User: The target is large ribosomal subunit protein bL12 from Flavobacteriales: MIEKLAEQLVNLTVKQVNELAIFLKKEYGIKPETTSVKMENTSSQKEKTYEKEEKNFFNIILKSSGNSKLSVVKLVKEITGKGLKESKDLVDNIPSLLKESVNKKEAEDFKNRFEEIGAEVELK

The starting nanobody is: QVQLVETGGGSVQAGDSLTLSCAASERIDSFLTLGWYRQVPGKEREPVAALDVGTDTTNYADSVEGRFTISRDNAKNTMYLRMSSLKPEDTAVYYCAASYLDSRGRLYRYWGQGTQVTVSS

Backbone model:
Amino acid sequence: MIEKLAEQLVNLTVKQVNELAIFLKKEYGIKPETTSVKMENTSSQKEKTYEKEEKNFFNIILKSSGNSKLSVVKLVKEITGKGLKESKDLVDNIPSLLKESVNKKEAEDFKNRFEEIGAEVELK
Amino acid sequence: QVQLVETGGGSVQAGDSLTLSCAASERIDSFLTLGWYRQVPGKEREPVAALDVGTDTTNYADSVEGRFTISRDNAKNTMYLRMSSLKPEDTAVYYCAASYLDSRGRLYRYWGQGTQVTVSS
Repeated sequence: MIEKLAEQLVNLTVKQVNELAIFLKKEYGIKPETTSVKMENTSSQKEKTYEKEEKNFFNIILKSSGNSKLSVVKLVKEITGKGLKESKDLVDNIPSLLKESVNKKEAEDFKNRFEEIGAEVELK
Repeated sequence: QVQLVETGGGSVQAGDSLTLSCAASERIDSFLTLGWYRQVPGKEREPVAALDVGTDTTNYADSVEGRFTISRDNAKNTMYLRMSSLKPEDTAVYYCAASYLDSRGRLYRYWGQGTQVTVSS
């Protein structure tokens, strides 16, 4: 049984492997190993004494909407440029990534704006 | 099965300009973020430029601000990195990247194969 599966797997083309990965994600929630964000790998694992420059690329993660969900959805819509439905989905599926790779000043401004309305945001 | 293919790398002199292209097998207006990264041997890959697809806003590493420009052409399914006033320290393998956000807010990232840029004094 398992030997037949192994033969089928090794005979797949690169295209077929990618299609299978997408199908597995959709149907069974199985994520490819490469789904993790590798942005934090830019930190110097081998150069720990060289981290003197300020980080200038931040991800903004919504951790909690607090008590003012409607206000949070409106703010999410404003900063992401997404539609109302998509913005509501992000707020409903916390923790969720709102923006990727923004500069420090923008990240801190967004964080402050969310915290003013009771939301909890993490900058990574 | 997203494929990203970089072209336009090469060897140039300090002060020259070079434009990198990255063609995508999928519509680039469907991604969350488009980006360029670079890697020098023995160091980790570092972000260079990013473009938010939803707001069309950009961000750059301090070392390239004012010299590099990320852009896209949705009709051609291509993103670009225009590099001007190149310096020897810009020598690296350059990678394009595109990120996708699923309905649960989780990030997936795709990478190109990399293209070498060499800047001589």

Where do they meet?

Advisor: Numbering each chain sequentially, the nanobody covers the target's L97–S101 strand, with F57 and T80 nearby. Binder D52 forms a salt bridge with target K99, and several binder residues gather around target E100. All structures and binding effects here are computed estimates that experiments would have to confirm.

User: The first trial combines T55D and Y108F. Binder T55, in CDR2, rests against target T80, while Y108, in CDR3, has no lasting contact. What happens?

Advisor: The pair is predicted to be harmful, so the starting design remains the parent. D55 forms a salt bridge with target K99, but the pose shifts and the T80 packing disappears, which may outweigh that gain.

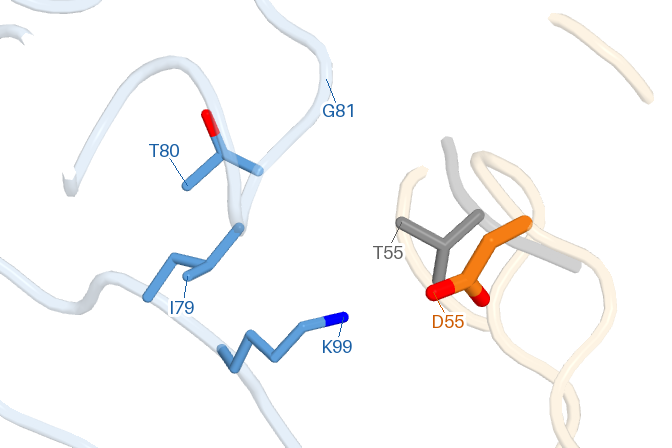
T55D near target T80 and K99, with the old side chain gray, the new one orange and target residues blue. Throughout, dashed lines are the polar contacts of just the one model drawn; only those that persist from model to model count as bonds in the text.

User: What about S99R? This CDR3 serine hydrogen-bonds to target E100.

Advisor: It comes out far behind in the prediction, with no reliable pose. Arginine complements glutamate in charge, but its length may be hard to accommodate in this parent.

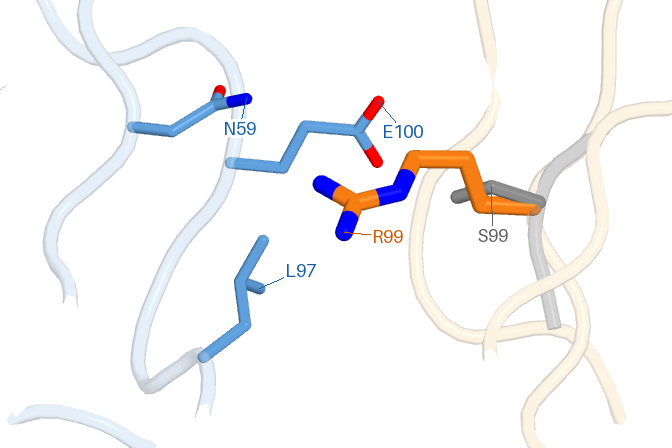
S99R overlaid on the parent's pose, near target L97 and E100.

User: And Y108F alone, at that position without a lasting contact?

Advisor: It is predicted to be harmless, and the parent stays. The pose shifts, but F108 finds no steady partner either. That points toward T55D as the first trial's problem.

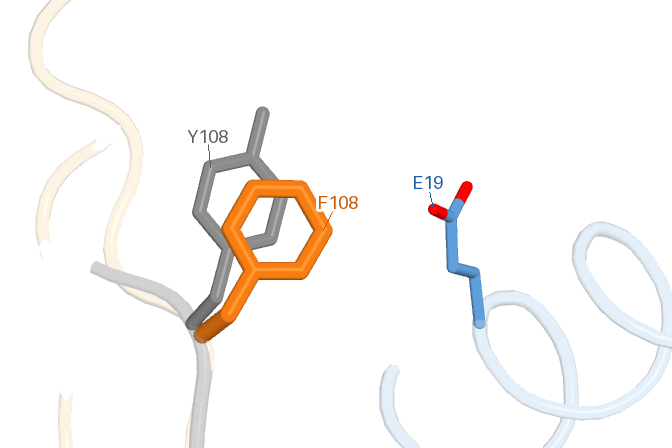
Y108F with target E19, the parent overlaid on the variant's pose.

User: Binder G105, in CDR3, grazes target L90, S96 and L97. How does G105P fare?

Advisor: It is a much poorer predicted binder and has no dependable placement. This turn may need glycine's small size or backbone freedom, both of which proline removes.

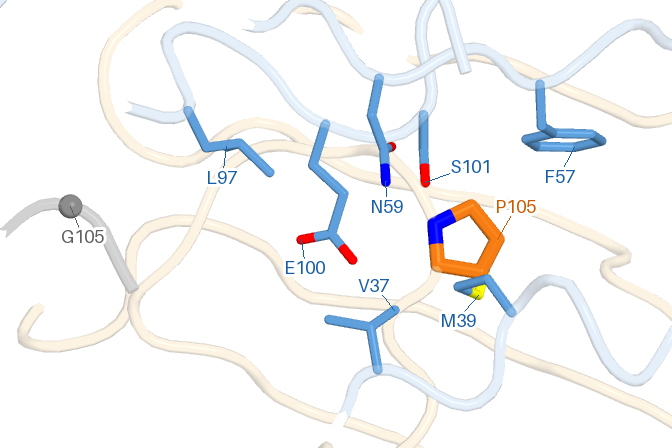
G105P overlaid on the parent's pose, with target L97, E100 and S101.

User: Next come N59D, R104N and L107E. Binder N59, in CDR2, hydrogen-bonds to the backbone of target N56 and S101 and lies against F57 and N103. In CDR3, R104 brushes target N93 and P95, and L107 leans on E100.

Advisor: This variant is predicted to bind far more weakly, and its pose is uncertain. Aspartate lacks asparagine's hydrogen-bond donor, and E107 could repel target E100, but the mutations' effects cannot be separated.

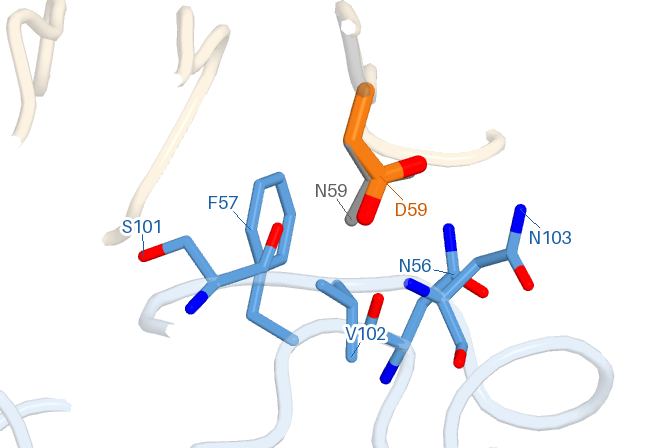
N59D overlaid on the parent's pose, near target N56, F57 and S101.

User: Suppose S99R comes with R109Y? Both CDR3 residues hold target E100, the serine by a hydrogen bond and the arginine by a salt bridge.

Advisor: The prediction puts it far behind, without a trustworthy pose. Tyrosine cannot preserve the salt bridge, though S99R alone already does comparable damage to this parent.

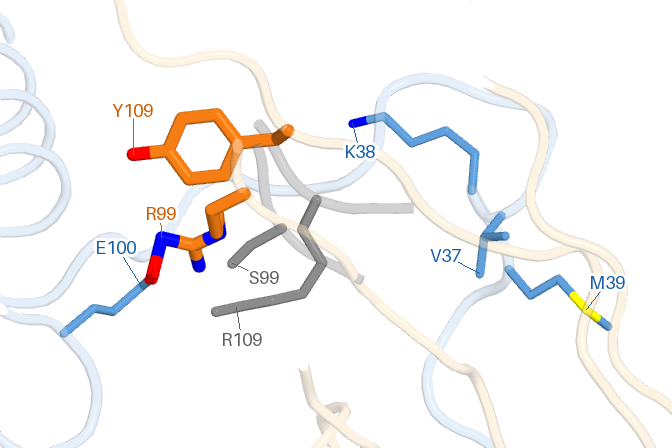
S99R and R109Y with target K38, M39 and E100.

User: What do G54S and T55Y do in CDR2? G54 skims target T80 and G81, and T55 rests on T80.

Advisor: Together they are predicted to be helpful, and this becomes the parent. In a shifted pose, S54 hydrogen-bonds to target T80's backbone, while Y55 bonds to E78's backbone and covers G81. Binder N59 gains a further bond to target N56. Hydroxyl groups seem to suit this exposed backbone, though neither mutation is isolated.

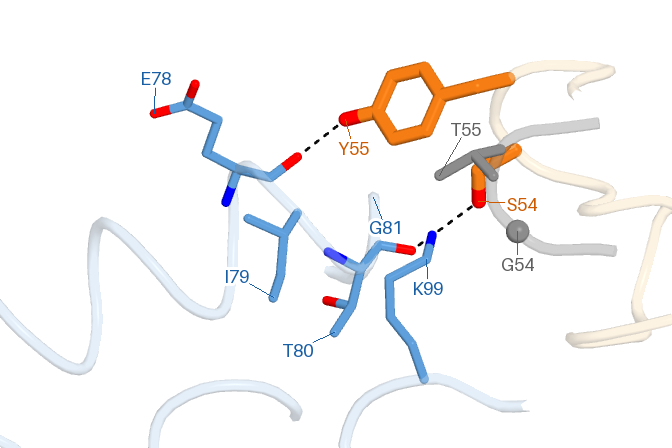
G54S and T55Y beside target E78, T80 and G81.

User: How about A50V with S103H? A50, in CDR2, touches target F57, and S103, in CDR3, just reaches target D89 and N93.

Advisor: The prediction is about level, so neither is kept. V50 adds contact with target S101, and H103 stays peripheral. Binder Y55 picks up target I79, but S54 loses its bond to T80, so the changes may cancel.

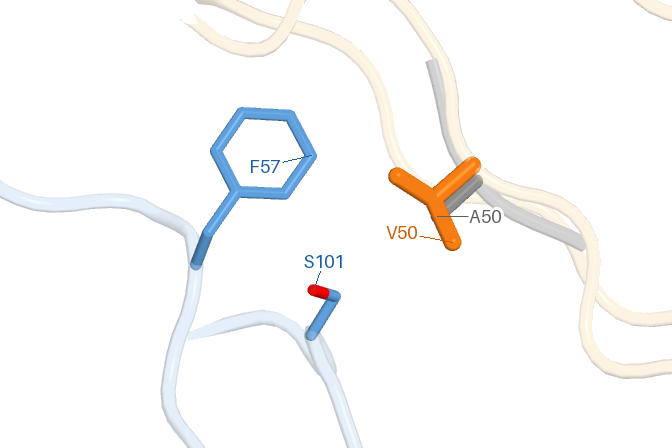
A50V next to target F57 and S101.

User: Binder T33, in CDR1, sits against target E100 and hydrogen-bonds to it. What does T33G do?

Advisor: It is predicted to bind more weakly. Glycine hardly reaches E100, so losing the threonine's contact is the likely cost.

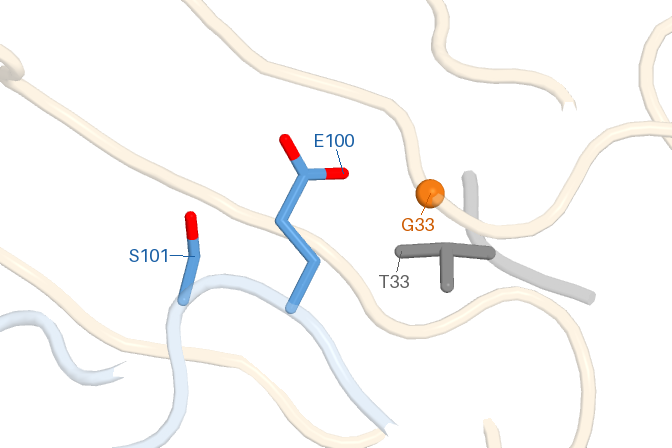
T33G near target E100 and S101.

User: Now take T33K, A50I and N59L. T33 holds target E100, A50 touches F57, and binder N59 bonds to target N56 and S101 while lying against F57 and N103.

Advisor: The combination is predicted to be very harmful, leaving no clear pose. Leucine cannot make asparagine's side-chain hydrogen bonds, and the other two may crowd the interface. Any of them could be responsible.

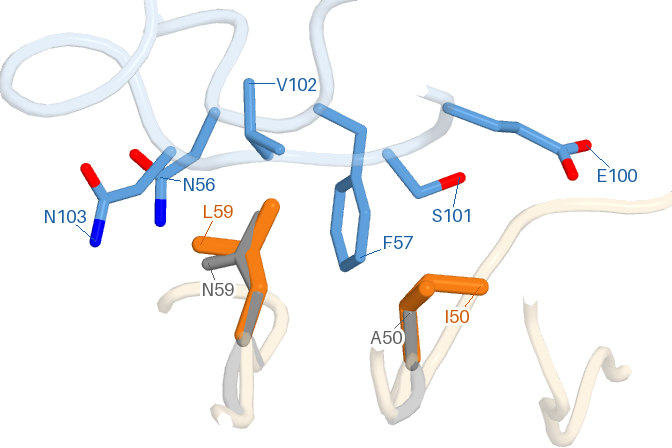
N59L and A50I overlaid on the parent's pose, near target N56, F57 and S101.

User: What if L107V shortens the CDR3 leucine that leans on target E100?

Advisor: Predicted binding hardly changes, and the parent stands. V107 sits against target L97 instead. Binder S54 gains contact with target G81, and R104's backbone bonds to N93, but the T33–E100 bond and A50–F57 contact go. It looks like an even trade.

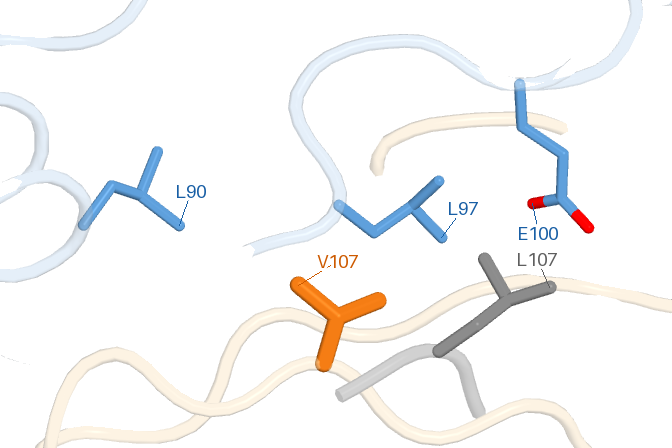
L107V among target L90, L97 and E100.

User: And T33K with L107Y, where both original residues contact target E100?

Advisor: That is a far poorer predicted binder, with no settled pose. Larger side chains may crowd E100. T33K also appears in the earlier triple mutant, making it a suspect, but it is never tried alone.

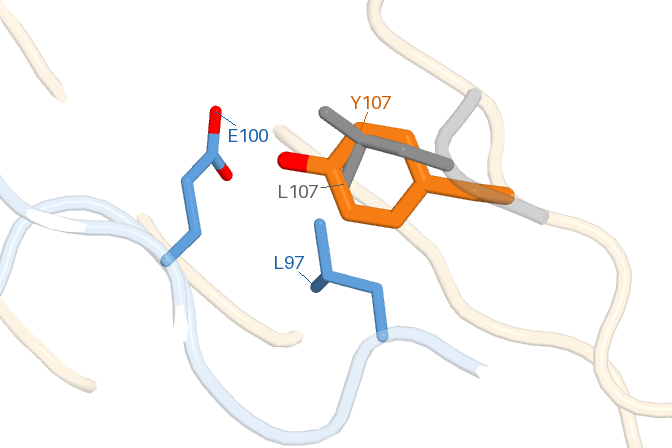
L107Y overlaid on the parent's pose, near target L97 and E100.

User: Binder L32, in CDR1, only grazes target L97, L98 and E100. What about L32F?

Advisor: It comes out far ahead in the prediction and becomes the parent. F32 nestles against target K82, L98 and K99, and binder L101 now reaches K82, although the extra bond from binder N59 to target N56 goes. The ring probably fills space that leucine leaves open, against nonpolar surface including the lysines' hydrocarbon stems.

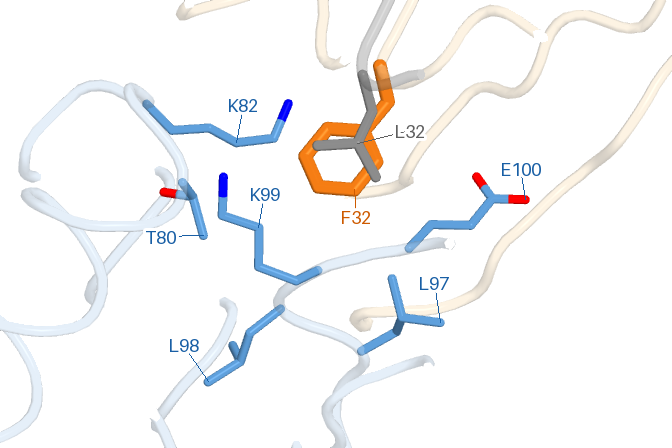
L32F among target K82, L98 and K99.

User: Next are S103A and G105L in CDR3. S103 brushes target D89, L90 and N93, and G105 now shares a backbone hydrogen bond with target L97.

Advisor: The pair is predicted to bind much more weakly, and no convincing pose emerges. As with proline, replacing G105 may disturb a close approach to the strand, though S103A could contribute.

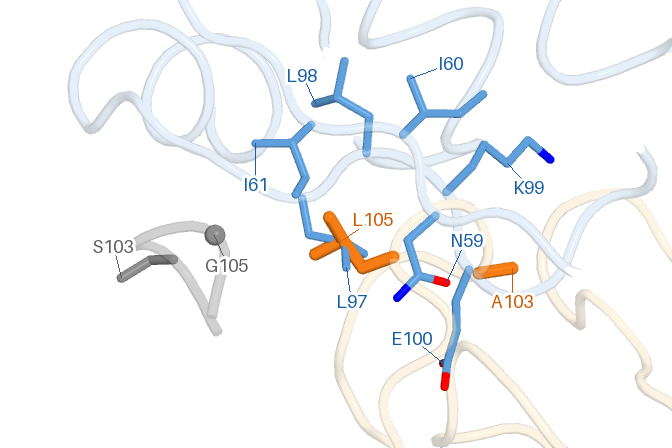
G105L and S103A overlaid on the parent's pose, near target L97, L98 and K99.

User: What about S99R, L101Y and D102E together in CDR3? S99 bonds to target E100, L101 lies against target K82, L90 and L97, and D102 barely meets L90.

Advisor: This variant is predicted to bind more tightly and takes over as the parent. R99 forms a salt bridge with target E100 and lies along L97. Y101 rests on target E86 and hydrogen-bonds to D89, while E102 has no steady partner.

The pose shifts, with binder S54 and F31's backbone bonding to target K82. Binder F32 leaves target L98 and K99, and T33 loses its E100 bond. The accompanying mutations or the changed parent may make room for arginine, but no single mutation can take the credit.

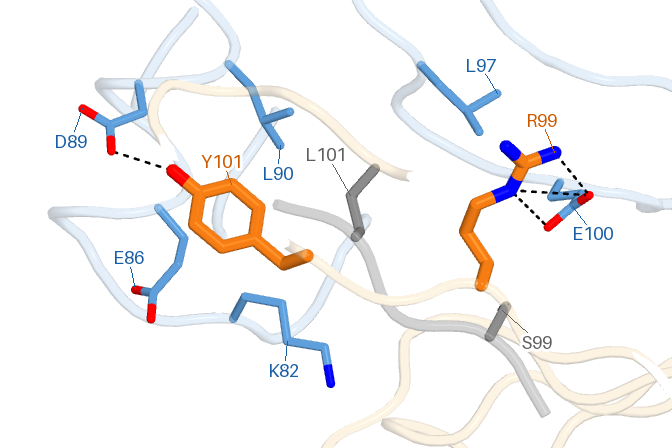
L101Y and S99R with target E86, D89, L97 and E100.

User: How do F32I and S54D fare? Binder F32 now lies against target T80 and K82, and S54 touches G81 while bonding to K82 and T80's backbone.

Advisor: They come out far behind in the prediction, with the pose unresolved. Isoleucine lacks the ring's broad surface, and aspartate cannot donate serine's hydrogen bond. Either loss might explain it.

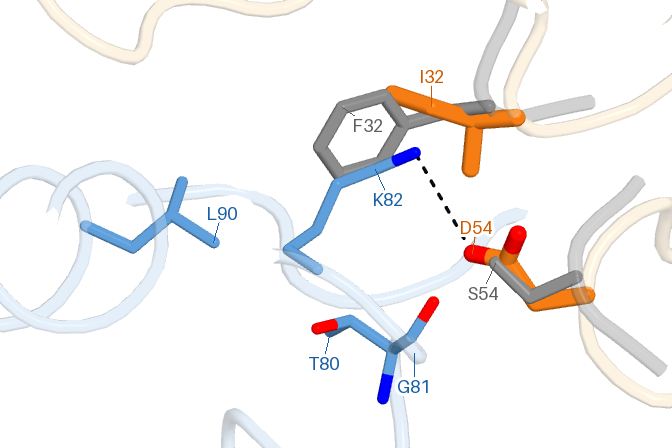
S54D and F32I near target T80, G81 and K82.

User: Which design is best overall, and what does this target want?

Advisor: The best carries L32F, G54S, T55Y, S99R, L101Y and D102E. It is a far better predicted binder than the start, with a confidently modelled interface.

Its sequence is: QVQLVETGGGSVQAGDSLTLSCAASERIDSFFTLGWYRQVPGKEREPVAALDVSYDTTNYADSVEGRFTISRDNAKNTMYLRMSSLKPEDTAVYYCAARYYESRGRLYRYWGQGTQVTVSS

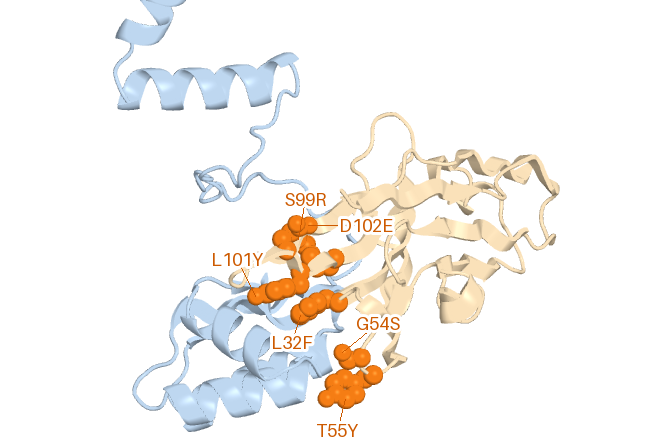
The final complex, with the target pale blue, the binder pale orange and the changed side chains as orange spheres.

The predictions favor an aromatic ring at binder position 32 against target K82, the clearest single gain, and hydroxyl-bearing S54 and Y55 along the target's E78–K82 stretch. Target E100 is best served by binder T33 and R109, joined by R99 in the setting that includes Y101 reaching target E86 and D89. Binder D52 keeps its salt bridge to target K99, and binder N59 supplies hydrogen bonds to the target backbone near F57.

They favor keeping glycine at binder position 105 and a modest hydrophobic residue at 107. They disfavor stripping the side chain from 33 or adding R99 alone to the starting design. Lysine at 33 and acids at 54, 55, 59 or 107 also look unfavorable, although that evidence comes only from combined mutations.